Designing a minibinder for a Nocardia DUF4254 protein

This site on a DUF4254 domain-containing protein from an unclassified Nocardia mixes nonpolar side chains with acidic and basic ones, many of them on loops. A binder must cover the nonpolar surface while leaving nearby charges either paired or in water. All structures and outcomes here come from a structure prediction model, and real binding may differ.

Target sequence: MISLYEYFAATDDATAAAAIQCAAASLGLPAIGMVTSINPALHMAKLESLLRRVDYDRVLDDPRWCAPLISITPGNGPRVVTITESLRDCLAVADSSSLAEAVTLWTHTRWQDAGKFAGREARLADFLDELAGLAREAASSTQQLYCWMSM

Starting binder sequence: SEAERRILRTIKRYGMELLEAREAGAPAEDVRRLIREAKRFLASMEGIPEPTRKKASWNMELVRHLIRELEAA

Predicted complex (target, then binder):
Amino acid sequence: MISLYEYFAATDDATAAAAIQCAAASLGLPAIGMVTSINPALHMAKLESLLRRVDYDRVLDDPRWCAPLISITPGNGPRVVTITESLRDCLAVADSSSLAEAVTLWTHTRWQDAGKFAGREARLADFLDELAGLAREAASSTQQLYCWMSM
Amino acid sequence: SEAERRILRTIKRYGMELLEAREAGAPAEDVRRLIREAKRFLASMEGIPEPTRKKASWNMELVRHLIRELEAA
């Protein structure tokens, strides 16, 4: 089983919802190439909690945390979810040391899986650099961040 | 309301924990315990007022989806 994720920016939720049926990059939206292991719920919550220095419950209270754009019948088909404005903003100003700390955090799980992230730190670091760049562009252009997910 | 916020937070947390278990390949015993707890919470949602259940519906369906996926593995 493989879940695919595409992180992208759009002016508003209506524009982002178009990505449910088409890849965001195909729509000309700023996007990061698809990834298989960085999901918008777990990894974005960990990242926001770290960068803002708040516990996860504060992150989960945000109504835009991983919120679906379209309410549809459960269980089938791709979705687009929102990324919080707080995460966009803190990513836009994050320094390299904070992003390096996030890589370390992402390689730790509640359950030890020593082999799963071995050799992937550089890939995670590259993704975070791209995500921070996307967030900077979105913040400067009054755009929101979103994630398409295959489910 | 604060009660509603706690309900929404709890279902979101189960979704996040189920995702972590899937991504990390959690031990079978931990997966079974998490599924049991999540199912118990989902059952308790029947007593929750409709406006709150509607707000929670996406996260409830995500939790159900992840439970099915983990049980099939």
């Amino acid at each position: 089983m493989i879940s695919l994720y595409e992180y992208f920016a759009a002016t508003d939720d209506a524009t982002a919802a178009a990505a449910i049926q088409c890849a965001a990059a195909s729509l000309g939206l700023p996007a990061i190439g698809m990834v298989t292991s960085i999901n918008p719920a777990l990894h974005m919550a960990k990242l926001e909690s770290l960068l803002r220095r708040v516990d996860y419950d504060r992150v989960l209270d945000d109504p835009r945390w991983c919120a679906p754009l379209i309410s549809i019948t459960p269980g089938n088909g791709p979705r687009v979810v929102t990324i919080t404005e707080s995460l966009r903003d803190c990513l836009a100003v994050a320094d390299s040391s904070s992003l390096a700390e996030a890589v370390t955090l992402w390689t730790h799980t509640r359950w030890q899986d020593a082999g799963k992230f071995a050799g992937r730190e550089a890939r995670l670091a590259d993704f975070l650099d791209e995500l921070a760049g996307l967030a900077r562009e979105a913040a400067s252009s009054t755009q929101q961040l979103y994630c398409w997910m295959s489910m | 309301s604060e009660a509603e916020r706690r309900i929404l937070r709890t279902i979101k947390r189960y979704g996040m924990e189920l995702l972590e278990a899937r991504e990390a390949g959690a031990p079978a015993e931990d997966v079974r315990r998490l599924i049991r707890e999540a199912k118990r919470f989902l059952a308790s949602m029947e007593g929750i007022p409709e406006p709150t259940r509607k707000k929670a519906s996406w996260n409830m369906e995500l939790v159900r989806h992840l439970i099915r996926e983990l049980e099939a593995a």

The binder has 73 residues and three helices. Each variant is built on, and compared with, the best design so far, called the reference. Residues belong to the binder unless marked as the target's.

1. E17 in helix 1 forms a salt bridge with target R110, and E69 in helix 3 rests against target M1. What do E17Q and E69V do together? Prediction: a loss, so the reference stays. Neither new side chain keeps a lasting contact, although W58 gains a hydrogen bond to the backbone of target I72. Neutral glutamine cannot preserve the ion pair, a plausible cost, but E69V may contribute.

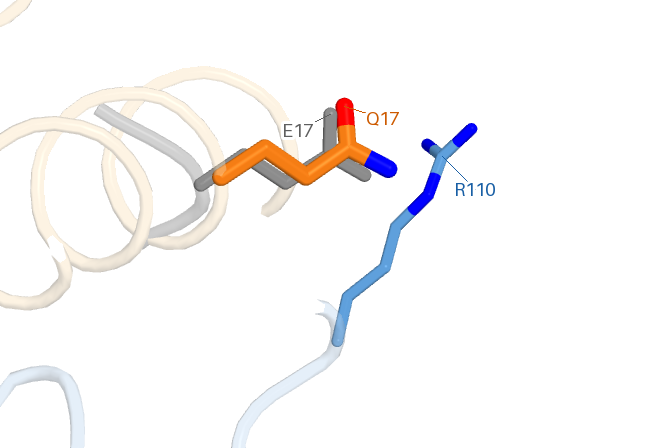
E17Q beside target R110, with the old side chain gray, the new one orange and target residues blue. Dashes in these pictures mark polar contacts in a single prediction; only those that persist from model to model count as bonds in the text.

2. R22 in helix 1 only grazes target Y5 and K116, while R68 in helix 3 has no persistent partner. How does R22K with R68T fare? Prediction: essentially no change, and neither is adopted. K22 brushes target M1 and T68 stays unengaged, suggesting that both positions are peripheral.

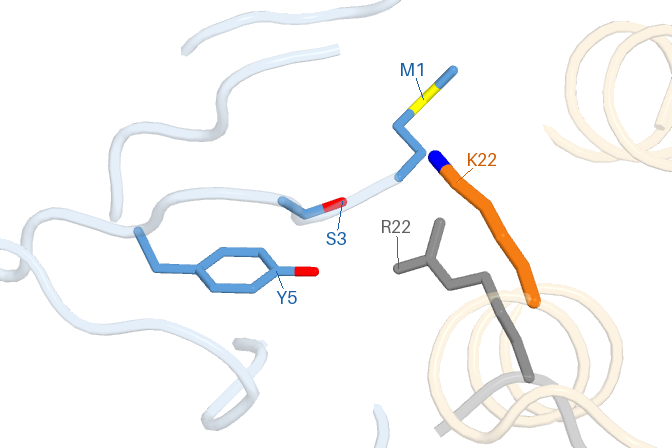
R22K with target M1, S3 and Y5.

3. In helix 1, R5 touches target D61, and R9 lies against target D57 and L60 while pairing with target D61. What follows from R5P and R9A? Prediction: the pair is expected to reduce affinity and is dropped. Both positions disengage, and R13 loses its salt bridge to target D57. Alanine is probably too short to cover this patch, and proline may disturb the helix.

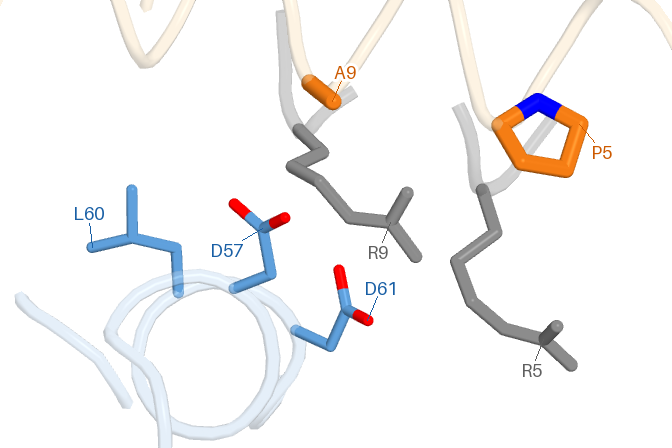
R9A and R5P with target D57, L60 and D61.

4. A21 in helix 1 and A26 in the following loop both sit against target W111. What is the effect of A21G with A26K? Prediction: a large loss, leaving the reference in place. The model cannot settle on a bound arrangement. Glycine removes a methyl group and favors helices less, while lysine adds length and charge, so either could upset the fit around the tryptophan.

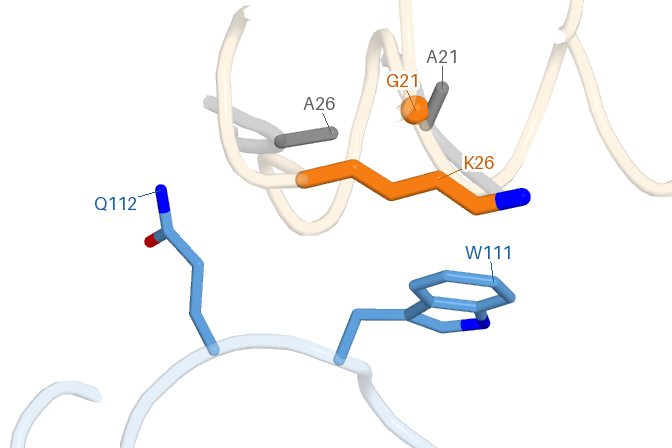
A26K and A21G with target W111 and Q112.

5. Loop residue A26 touches target W111, and E69 in helix 3 touches target M1. What happens with A26R and E69L? Prediction: this variant is far less likely to bind, by the model, and is discarded. No reliable placement emerges. Arginine may crowd the tryptophan, though its effect cannot be separated here from that of leucine.

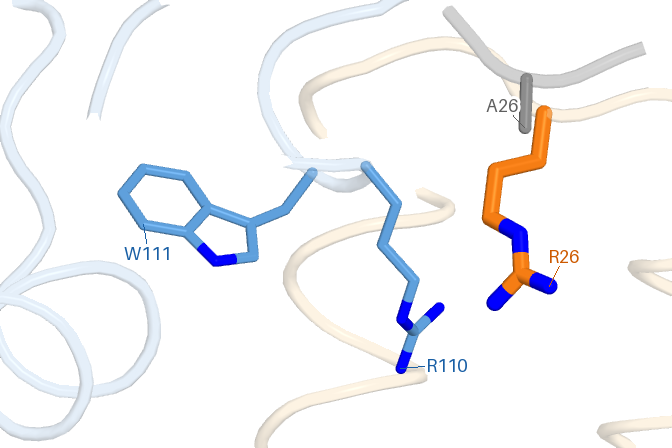
A26R with target R110 and W111.

6. What does A26N alone do to the loop's contact with target W111? Prediction: it is expected to reduce affinity sharply and is not kept. The binding geometry again becomes uncertain. A neutral, modestly sized replacement is enough, which suggests that this position needs something small and nonpolar.

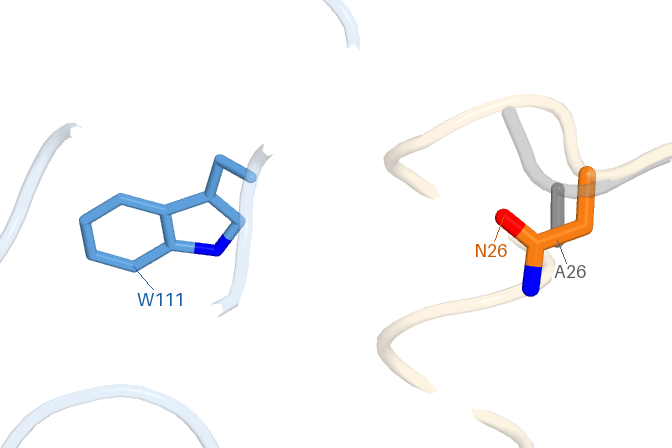
A26N beside target W111.

7. R9 pairs with target D61 and touches target D57 and L60. K12, a turn along helix 1, lies against target L60 and W65 and hydrogen-bonds to the backbone of that leucine. How do R9L and K12H compare? Prediction: they are predicted to impair binding, and the reference stands. L9 keeps the packing without the salt bridge, while H12 trades the backbone bond for a hydrogen bond to target Y56. The binder shifts, and R13, M16 and E20 lose contacts, perhaps outweighing the new ones.

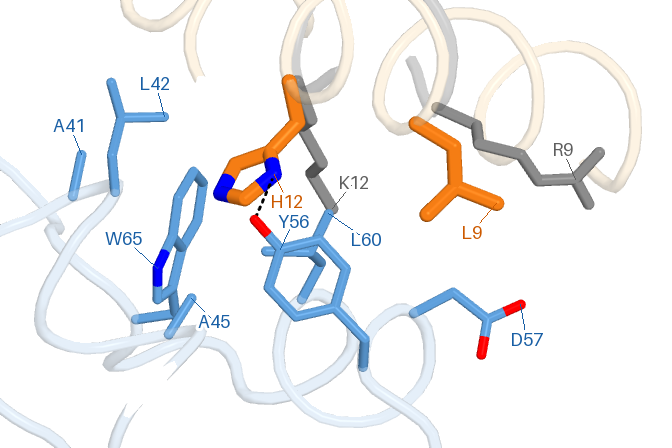
K12H and R9L with target L42, Y56, D57, L60 and W65, the old binder superimposed on the new pose.

8. E20 in helix 1 lies along target L42, T109 and W111 and forms a salt bridge with target K46. What does E20S bring? Prediction: a loss, so glutamate stays. Serine touches only target L42. Glutamate probably serves both through its carbon chain, which covers surface, and through its charged tip, which reaches the lysine.

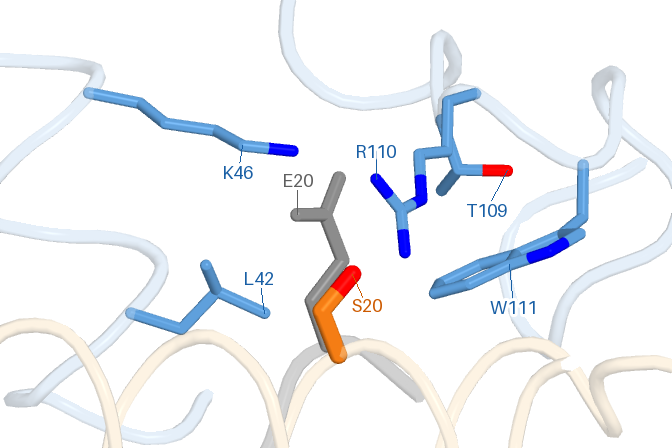
E20S with target L42, K46, T109, R110 and W111.

9. In helix 1, M16 nestles among target L42, A45, Y56 and L60, whereas R22 skims target Y5 and K116. What results from M16R with R22F? Prediction: binding is predicted to be severely impaired, and both are rejected. The model finds no dependable complex. Burying a charge in this nonpolar hollow is the likelier cause, although R22F is not tested alone.

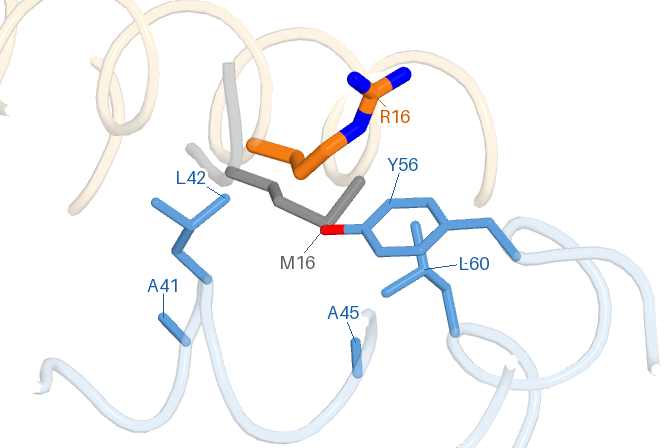
M16R with target A41, L42, A45, Y56 and L60.

10. L62 in helix 3 makes no lasting contact with the target. What does L62Q do? Prediction: it is expected to enhance affinity and enters the reference. Q62 meets target P74, and L19 in helix 1 settles against target N39 and A41, although M16 leaves target L60. Glutamine may suit this loop edge by touching the proline while keeping its amide in water.

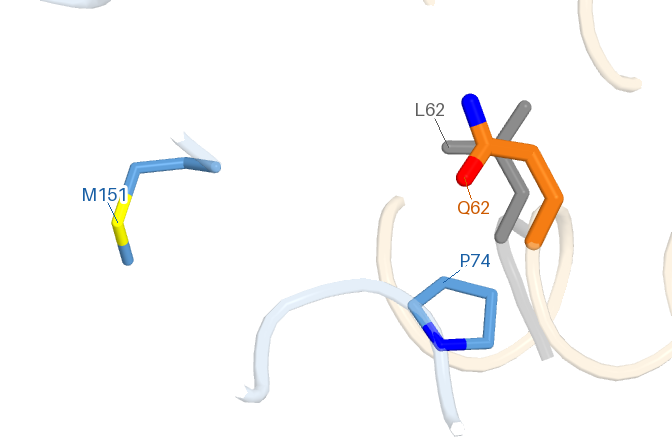
L62Q with target P74 and M151.

11. In helix 1, E17 pairs with target R110 and A24 touches target T109. How does E17F with A24R perform? Prediction: a large loss, and the reference is unchanged. F17 only skims target R110 and W111, R24 still touches target T109, and M16 and L19 lose contacts. Removing an acid and adding a base probably suits this basic region poorly, but the shares are unknown.

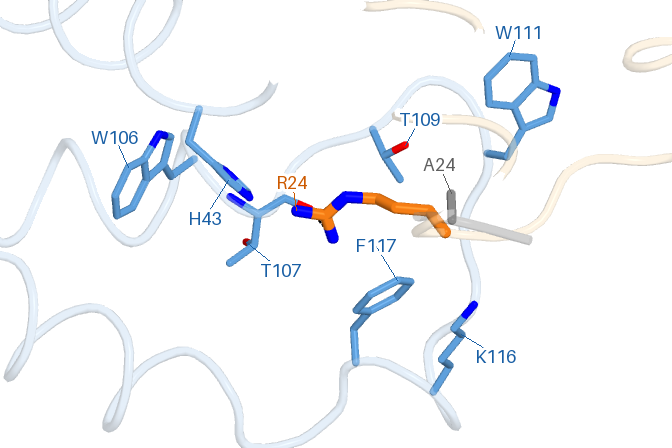
A24R with target H43, T109, W111 and K116.

12. R9 in helix 1 now touches target D57 and forms a salt bridge with target D61. What is the result of R9N? Prediction: the variant is less likely to bind, by the model, and is set aside. N9 touches target L60 and hydrogen-bonds to target D61, while M16 moves off target L42 toward target A45, L60 and W65. A short polar amide may offer neither arginine's ion pair nor good nonpolar cover.

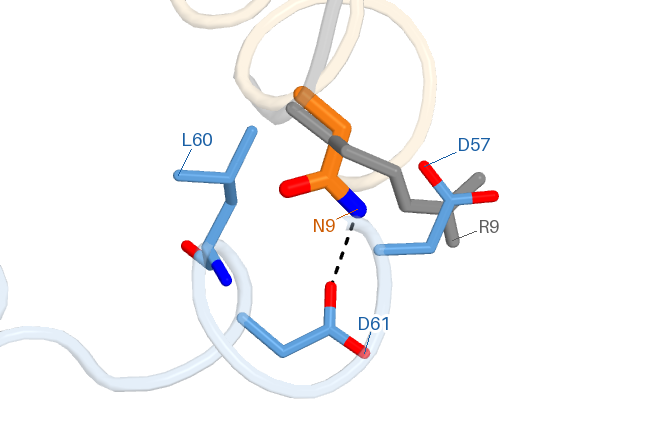
R9N with target D57, L60 and D61.

13. With R9 against target D57 and D61, and A24 against target T109, what do R9V and A24E do in helix 1? Prediction: a gain, and both are carried forward. V9 fits against target D57, L60 and D61, and R5 forms a salt bridge with that last aspartate. E24 pairs with target K46, touches target T109 and W111, hydrogen-bonds to the backbone of target R110, and bonds through its own backbone to target Q112. E20 also pairs with target R110. Extra negative charge plausibly suits this basic region, though neither replacement can take sole credit.

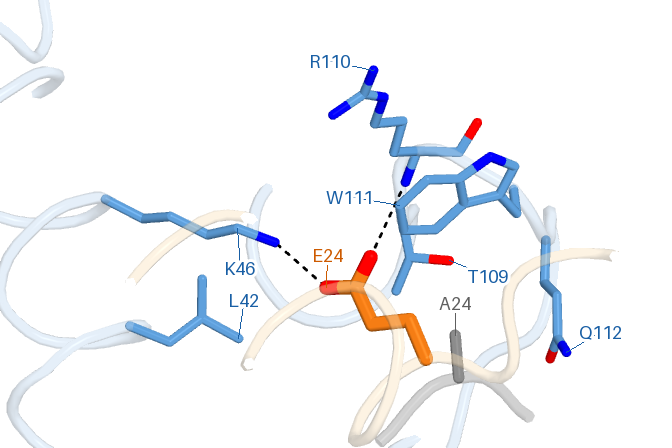
A24E with target K46, T109, R110, W111 and Q112.

14. Loop residue A26 still touches target W111. How does A26R alone fare on this reference? Prediction: it is expected to reduce affinity greatly, so alanine remains. R26 keeps the tryptophan contact and E24 gains a salt bridge to target R120, but E23 loses its own to target K116, and E20 stops packing against target R110. These shifts hardly explain so large an effect, though crowding would fit every replacement tried here.

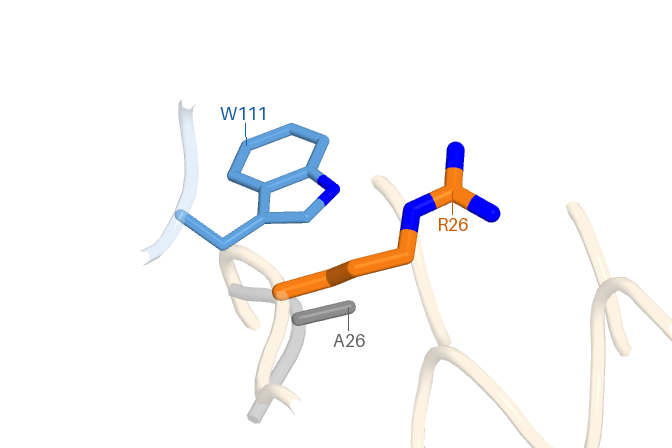
A26R beside target W111.

15. I7 in helix 1 has no regular partner on the target. W58 in helix 3 lies against target P68, P74 and R79 and hydrogen-bonds to the backbone of target I72. What comes of I7A with W58Y? Prediction: they are predicted to improve binding and join the reference. A7 stays out of contact, while Y58 keeps the packing and hydrogen-bonds to target R79 instead. Tyrosine's ring and hydroxyl may better match prolines beside an arginine, though I7A could act indirectly.

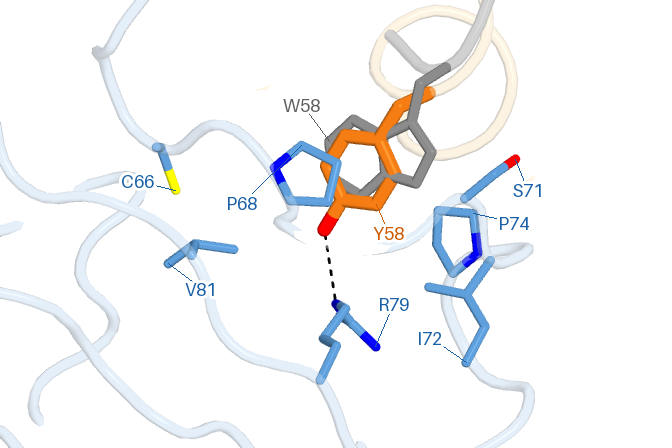
W58Y with target P68, I72, P74 and R79.

16. H65 in helix 3 lightly touches target P74 and G75. What does H65F change? Prediction: affinity is expected to stay about level, and histidine is retained. F65 sits more fully against both residues, but E61 loses contact with target T73, so the changes may cancel.

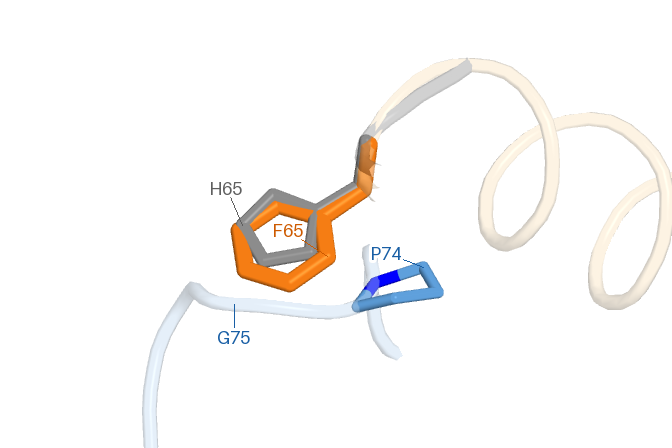
H65F with target P74 and G75.

The best design is variant 15, carrying I7A, R9V, A24E, W58Y and L62Q. It shows a large predicted gain over the start, and the model is confident in its interface.

Final binder sequence: SEAERRALVTIKRYGMELLEAREEGAPAEDVRRLIREAKRFLASMEGIPEPTRKKASYNMEQVRHLIRELEAA

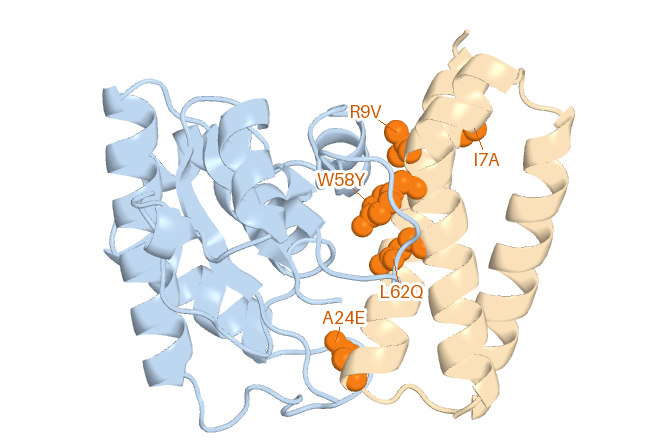
The final complex, with the target pale blue, the binder pale orange and side chains that differ from the start as orange spheres.

The predictions favor a first helix that matches each region it crosses. Basic R5 and R13 meet target D61 and D57, K12 bonds to the target backbone, and V9 is accommodated between them, at least alongside E24. Nonpolar M16 and L19 cover target L42 and its neighbors. Acidic E20, E23 and E24 face target K46, R110 and K116, while small A21 and A26, with P27 and D30, surround target W111. In helix 3, the favored design places tyrosine at 58 by target P68 and R79, and glutamine at 62 by target P74.

The clearest things to avoid, by the model, are a larger polar or charged residue at 26, serine at 20 and asparagine at 9. Paired replacements also argue, less firmly, against positive charge at 16 or 24, glycine at 21 and removing the acid at 17.